# Mutating a minibinder against a DUF4258 domain-containing protein

The target was a DUF4258 domain-containing protein from Cyanobacteriota.

Target sequence: MKLSKILHSLVEKDAKIVAIPEFIIAGTYHDENHAQRRMQQRAINVNMIRVALAYGKYQFHSHARTWTLLDKCLKNTIYDSLIDDLRGLRIIAPIDKEEKCLFITTVYWDFKLAN

Starting binder sequence: NEEERRFLERFARFERRILARFPDATSENDIDEDNPQLTITLPNGRVVFLQFEPRVSDDLLVRVAIRYIQ

Here is the predicted structure of the unmutated complex.
């Protein structure tokens, strides 16, 4: 059973996903870290990010907004059966005055939250 | 599927627009996975990556990419 297909079908029928802001994910790497970051980002797809933006615990920091998918964020939602696959996803978007869409610079798994 | 094919074609057009603007750059796309990503390597060794969701317009994507690459 493929997680991406299950997630796609759930997201497609979830009205909260429609309400999230548009987003672009962009960032830079040093050459020596490129392969490691690509491996981490290949495990995270757009629909996981959409769930995190809709359900994640939102926090405002001095220079950025963050979303974190905690177990309690997913309990009693249509994603309840996917908690093991989604927990610990963390998104960071700096404050951007020029564009209305979210400008996401960091997406990763916080492994201490996933355990 | 047809939706994925249309997205891949859009992704390829976006890549061409970026490389036309930055002719000394090279690109690598990973568009046959569940997590499509464009990686752009600049002559100075700086690497920029881009992902986007389907609702974002092509013009917005290009504007943000150019701003971030510069």
């Amino acid at each position: 059973m493929k997680l991406s297909k299950i997630l796609h079908s759930l997201v497609e029928k979830d009205a909260k996903i429609v309400a999230i802001p548009e987003f672009i994910i962009a960032g830079t790497y040093h050459d020596e870290n490129h392969a490691q970051r690509r491996m981490q980002q290949r495990a995270i797809n757009v629909n996981m990010i959409r769930v995190a933006l809709a359900y994640g615990k939102y926090q405002f920091h001095s220079h950025a907004r963050t979303w974190t998918l905690l177990d309690k964020c997913l309990k009693n939602t249509i994603y309840d059966s996917l908690i093991d696959d989604l927990r610990g996803l963390r998104i960071i978007a700096p404050i951007d005055k020029e564009e209305k869409c979210l400008f996401i610079t960091t997406v990763y798994w916080d492994f201490k939250l996933a355990n | 599927n047809e939706e994925e094919r249309r997205f891949l074609e859009r992704f390829a057009r976006f890549e061409r627009r970026i490389l036309a603007r930055f002719p000394d750059a090279t690109s690598e796309n990973d568009i046959d996975e569940d997590n499509p990503q464009l990686t752009i390597t600049l002559p100075n060794g700086r690497v920029v990556f881009l992902q986007f969701e389907p609702r974002v317009s092509d013009d917005l994507l290009v504007r943000v990419a150019i701003r971030y690459i510069q």

All structures and binding effects described here were predicted by computation, and none was measured.

## Step 1: Q51E

Binder Q51, in the third strand, became glutamate. Its partners were unknown because the starting design could not be placed reliably on the target. Predicted affinity decreased, and the starting design remained the incumbent, the best design so far. The variant's placement was also uncertain, so no contact could explain the loss.

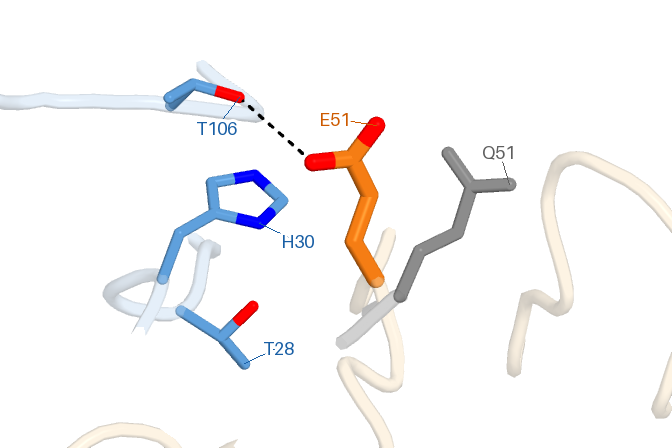
Q51E is shown with target T28, H30 and T106, with the old side chain in gray, the new one in orange and target residues in blue. In every panel, a dashed line is a polar contact in that particular model; the description keeps to bonds found in a majority of the models.

## Step 2: E53G

Glycine replaced binder E53, a loop residue that likewise had no assignable partners. Predicted affinity was essentially unchanged, and the mutation was not kept. Removing the acidic side chain left the binding mode unresolved.

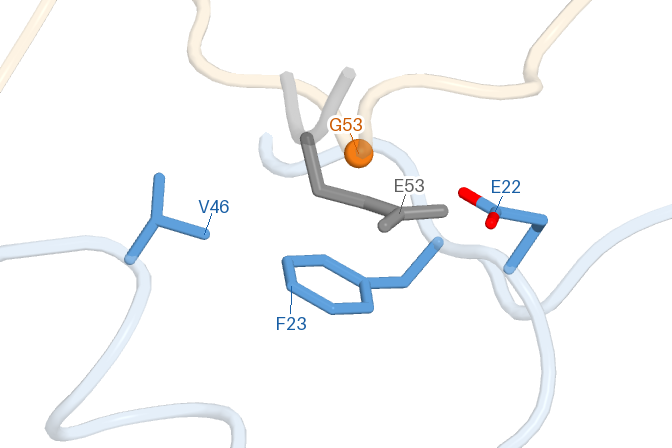
E53G is shown with target E22, F23 and V46.

## Step 3: R55S

In the same binder loop, R55, whose contacts were also unknown, was shortened to serine. The variant was expected to be a weaker binder and was discarded. Losing a positive charge may have mattered, but there was no dependable pose to support that idea.

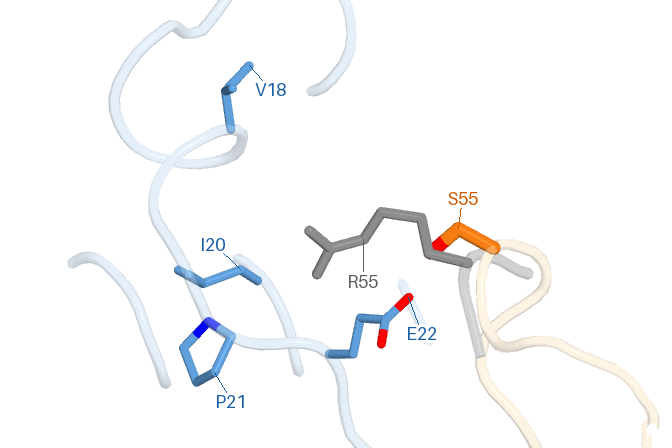
R55S appears with target V18, I20, P21 and E22.

## Step 4: G45K

Binder G45, a third-strand residue with no established contacts, became lysine. Predicted affinity stayed about the same, and the incumbent stood. The long, basic side chain did not settle where the binder sat.

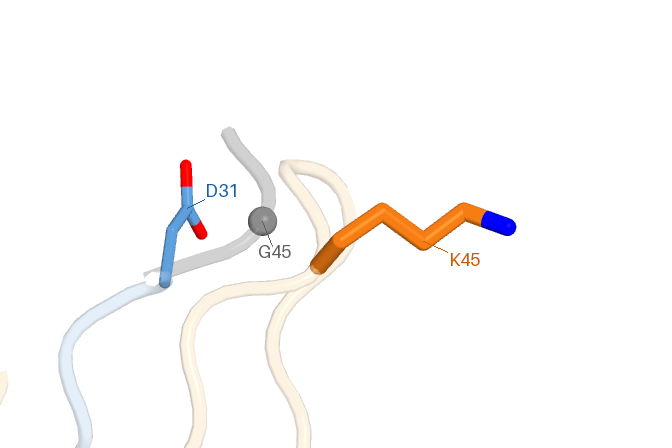
G45K is drawn with target D31.

## Step 5: E28R

This mutation reversed the charge of binder E28, in the first strand, whose partners were undefined. Predicted affinity increased greatly, and the variant became the incumbent. The binder now adopted a credible pose, although R28 itself made no persistent contact with the target. Direct contacts therefore did not explain the gain, which may have come through the binder's overall charge or conformation.

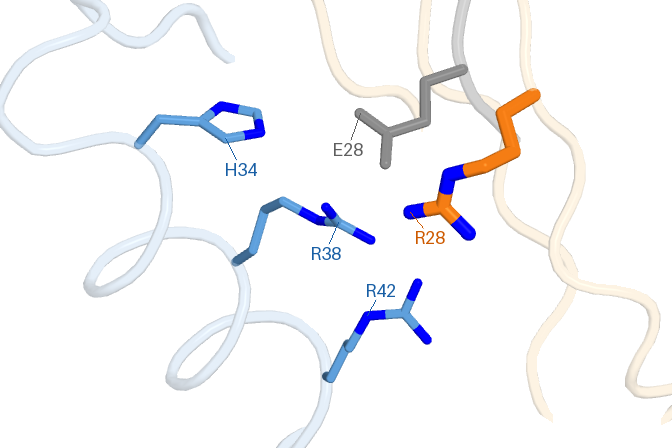
E28R is shown with target H34, R38 and R42.

## Step 6: F49E

Glutamate replaced binder F49, in the third strand. The phenylalanine had rested against target Y29 and Q41 and shared a backbone hydrogen bond with target G27. The variant was expected to be a much weaker binder and was rejected. It no longer had a reliable pose. A charged group probably could not replace the ring's packing and was costly to withdraw from water.

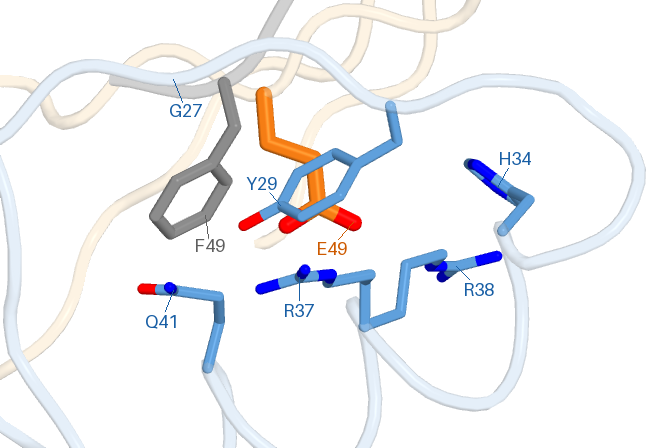
F49E appears with target G27, Y29, R37 and Q41.

## Step 7: L60A

Binder L60, which reached from the second helix to target I24 and C101, was trimmed to alanine. Predicted affinity decreased, so leucine stayed. A60 only grazed target I24 and E99, suggesting that a methyl group was too short to cover this nonpolar patch.

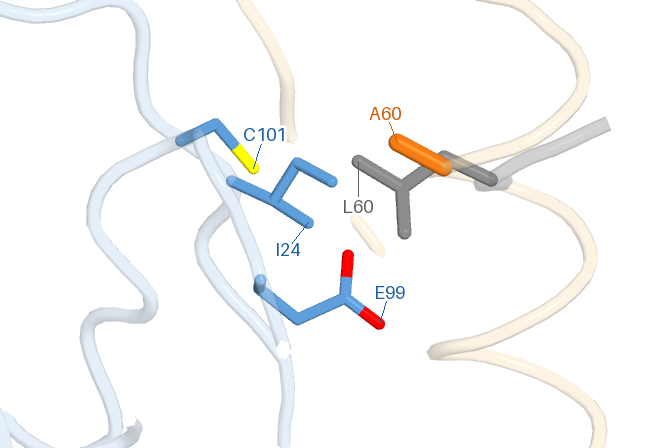
L60A is drawn with target I24, E99 and C101.

## Step 8: F49Y

Tyrosine added a hydroxyl to binder F49, the strand residue that lay against target Y29 and Q41. The result was expected to be a weaker binder, and the incumbent was retained. Y49 preserved the backbone bond to target G27, but its packing moved to target A26 and G27. Together with F49E, this suggested that the site preferred a wholly nonpolar ring, tolerating a hydroxyl poorly and a negative charge far less.

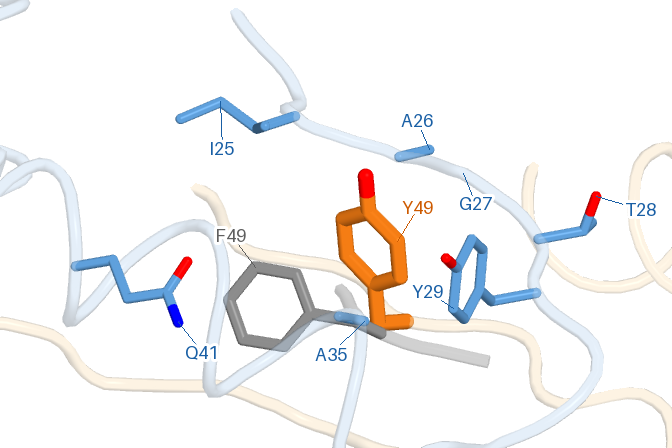
F49Y is shown with target A26, G27, Y29 and Q41.

## Step 9: E53L

Binder E53 became leucine. In the incumbent, this loop glutamate formed a salt bridge with target R50 and touched target E22 and F23, bringing two negative charges close together. Predicted affinity decreased sharply, and the mutation was dropped. The variant could not be positioned with confidence. Leucine removed the like-charge pairing, but it also gave up the salt bridge, and its hydrophobic bulk probably suited these charged surroundings poorly.

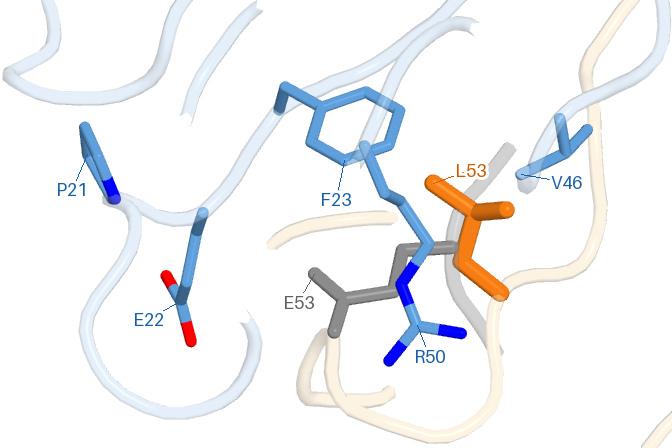
E53L appears with target E22, F23 and R50.

## Step 10: V56N

Asparagine replaced binder V56, a loop residue that leaned on target I24. A large decrease in predicted affinity followed, leaving the incumbent in place. No trustworthy pose remained. Because the two side chains were similar in size, the likely cause was the arrival of a polar amide at a hydrophobic contact.

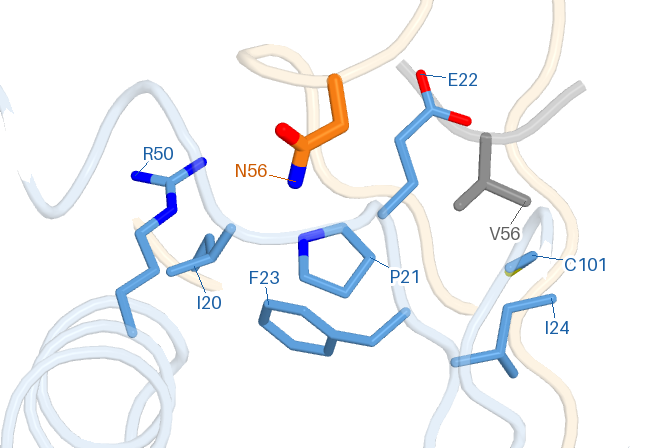
V56N is drawn with target F23, I24 and C101.

## Step 11: D34Y

Binder D34, in a loop that brushed target S4, H8, N45 and V46, was enlarged to tyrosine. The variant was expected to be a weaker binder and was set aside. Y34 packed against target S4 alone. That small polar residue probably offered the ring too little surface to repay the loss of several light contacts.

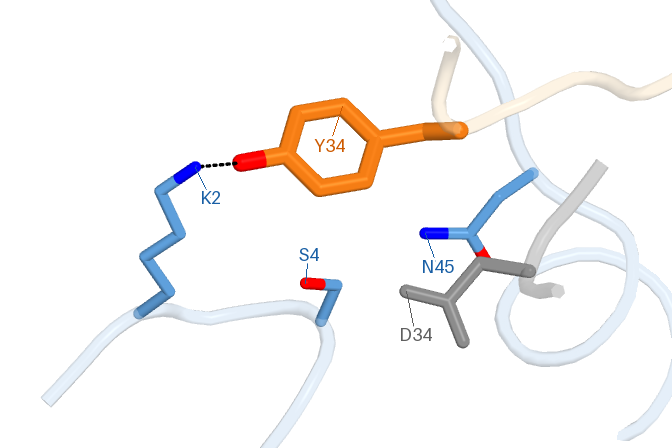
D34Y is shown with target K2, S4 and N45.

## Step 12: E53S

Serine replaced binder E53, which had paired with target R50 while lying against target F23 and the like-charged E22. Predicted affinity increased, and E53S joined E28R in the incumbent.

S53 still touched target E22 and F23, but it now formed hydrogen bonds to E22 and to the F23 backbone, including one between the two main chains. Elsewhere, binder P36 gained contact with target V46, and binder T41 packed against and hydrogen-bonded to target E32. Unlike leucine, the small polar serine apparently turned a repulsion into an attraction, outweighing the lost salt bridge.

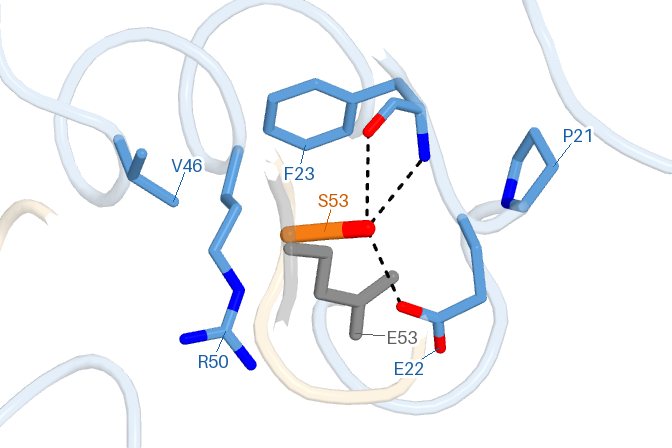
E53S appears with target E22, F23, V46 and R50.

## Step 13: Y68S

Binder Y68, in the second helix, lay across target A26, G27 and T28 and was changed to serine. Predicted affinity decreased, so tyrosine was kept. S68 made only faint contact with target A26 and T28, and binder T41 lost its interactions with target E32. Serine retained a hydroxyl, which pointed to the missing ring as the likely cause.

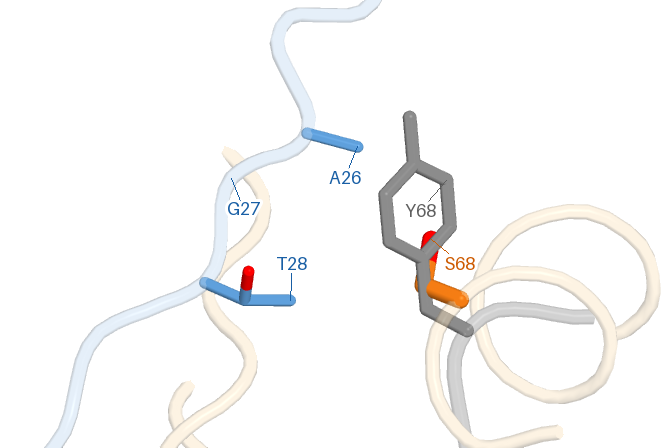
Y68S is drawn with target A26, G27 and T28.

## Step 14: R55Y

Tyrosine replaced binder R55, a loop residue that touched target E22 and hydrogen-bonded to it through its own backbone. The variant was expected to be a far weaker binder and was rejected. Its placement became uncertain. Since serine had also lowered predicted affinity here, a flexible, positive side chain probably suited the acidic target E22 better than either neutral replacement.

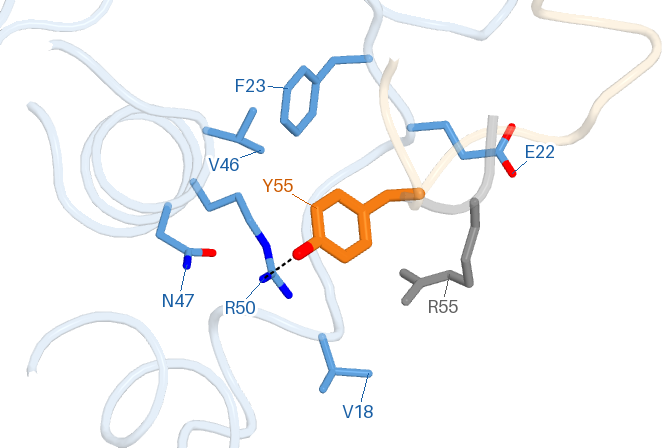
R55Y is shown with target E22, F23 and R50.

## Step 15: Y68F

Phenylalanine removed only the hydroxyl from binder Y68, the helical residue covering target A26, G27 and T28. Predicted affinity held roughly steady, and the incumbent kept tyrosine.

F68 maintained those contacts and also reached target F103. Target E99 gained packing from binder L60 and a salt bridge with binder R63. Meanwhile, binder N35 lost its hydrogen bond to target V46, and binder T41 stopped packing against target E32. Read alongside Y68S, the result suggested that the ring mattered and the hydroxyl was dispensable.

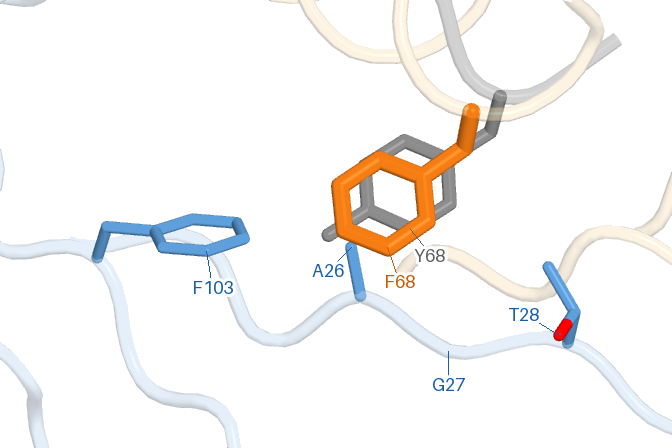
Y68F appears with target A26, G27, T28 and F103.

## Step 16: N35L

Binder N35, a loop residue that touched target N45 and hydrogen-bonded to the backbone of target V46, became leucine. The variant was expected to be a stronger binder and became the incumbent, carrying E28R and E53S with it.

L35 nestled against target I44 and I49, and its backbone hydrogen-bonded to target R38. Binder D34 shifted its packing from target H8 to N45, and binder V47 gained contact with target Y29. Binder P36 left target V46, and binder T41 lost its hydrogen bond to target E32. Covering the isoleucines was probably worth more than the polar interactions surrendered.

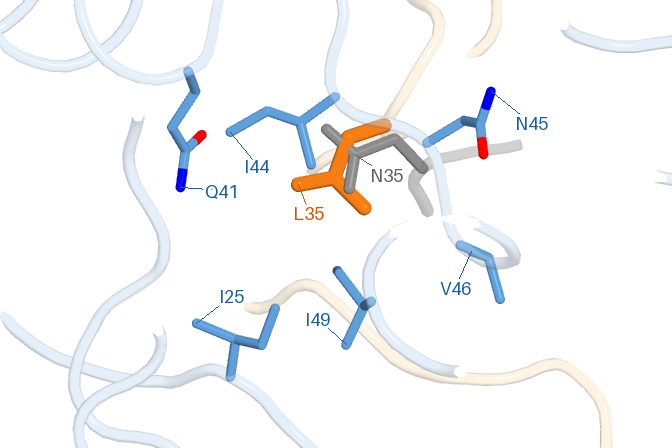
N35L is drawn with target I44, N45, V46 and I49.

## Step 17: S53G

Glycine replaced binder S53, the loop residue that touched and hydrogen-bonded to target E22 and F23. Predicted affinity decreased, and serine stayed.

G53 retained only the main-chain bond to target F23. Binder Q37 gained a hydrogen bond to target Y29, but binder L61 lost contact with target I24, and binder R55 approached the like-charged target R50. Serine's benefit therefore seemed to involve its own interactions as well as the removal of a charge. This agreed with the neutral E53G result, although that step had lacked a reliable pose.

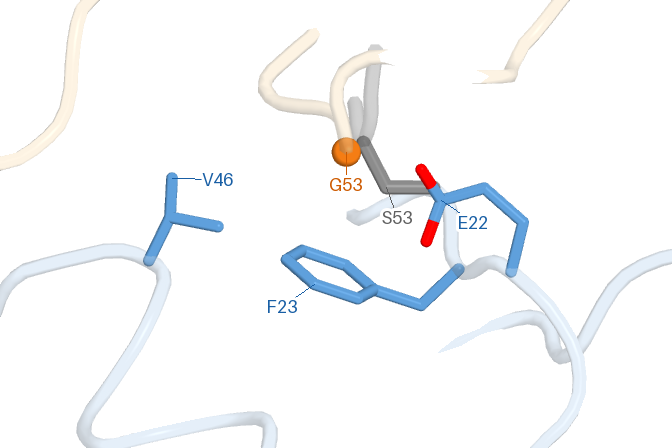
S53G is shown with target E22, F23 and V46.

## Step 18: E33D

Binder E33, a loop residue in glancing contact with target R38, was shortened to aspartate. Predicted affinity showed no appreciable change, and the mutation was not adopted. D33 had no lasting target partner, suggesting that this position contributed little to the interface.

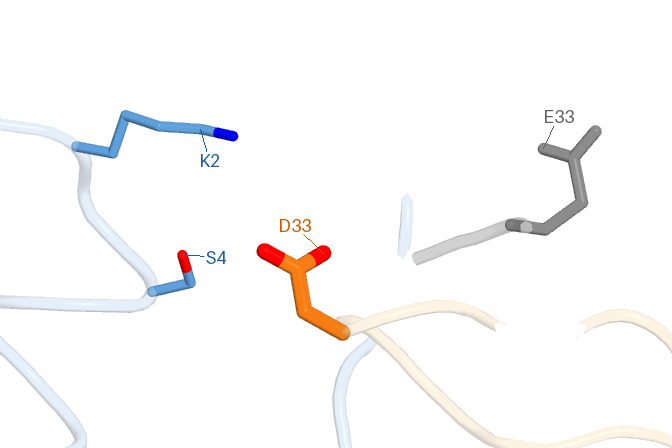
E33D appears with target K2 and S4.

## The final design and what the predictions favored

The best design was the incumbent from step 16, carrying E28R, N35L and E53S. It had a confidently predicted interface and was expected to be a much stronger binder than the starting design.

Final binder sequence: NEEERRFLERFARFERRILARFPDATSRNDIDEDLPQLTITLPNGRVVFLQFSPRVSDDLLVRVAIRYIQ

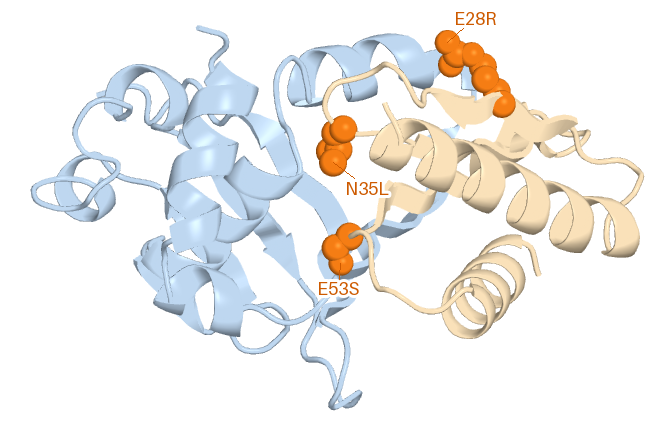
The final complex is shown with the target in pale blue, the binder in pale orange and the side chains that differ from the start as orange spheres.

The predictions favored a binder that paired its backbone with the target's. Binder G45, V47, F49, Q51 and S53 formed main-chain hydrogen bonds with target D31, Y29, G27, I25 and F23, respectively. Within this stretch, binder position 49 did best with phenylalanine's nonpolar ring.

Hydrophobic packing surrounded the paired strands. Binder F52, V56, L60, L61 and V64 gathered around target I24, and the mutations supported a nonpolar residue at 56 and one larger than alanine at 60. Binder position 68 favored an aromatic ring, from tyrosine or phenylalanine, over target A26 to T28. Binder position 35 favored leucine against target I44 and I49.

Near target E22, the preferred binder residues were a small hydrogen-bonding serine at 53 and arginine at 55, which formed a salt bridge with E22 in the final model. Binder R28 hydrogen-bonded to target H34 in that model, although this bond had not been evident when its large predicted gain first appeared. Binder D30 and Q37 added polar contacts with target R38 but were never varied.

The predictions argued against adding polarity at binder positions 49 or 56, shrinking 60 or 68, replacing R55 with serine or tyrosine, and placing tyrosine at 34 or glutamate at 51. At position 53, they favored keeping serine and avoiding an acid, a bulky hydrophobic group or the loss of the side chain.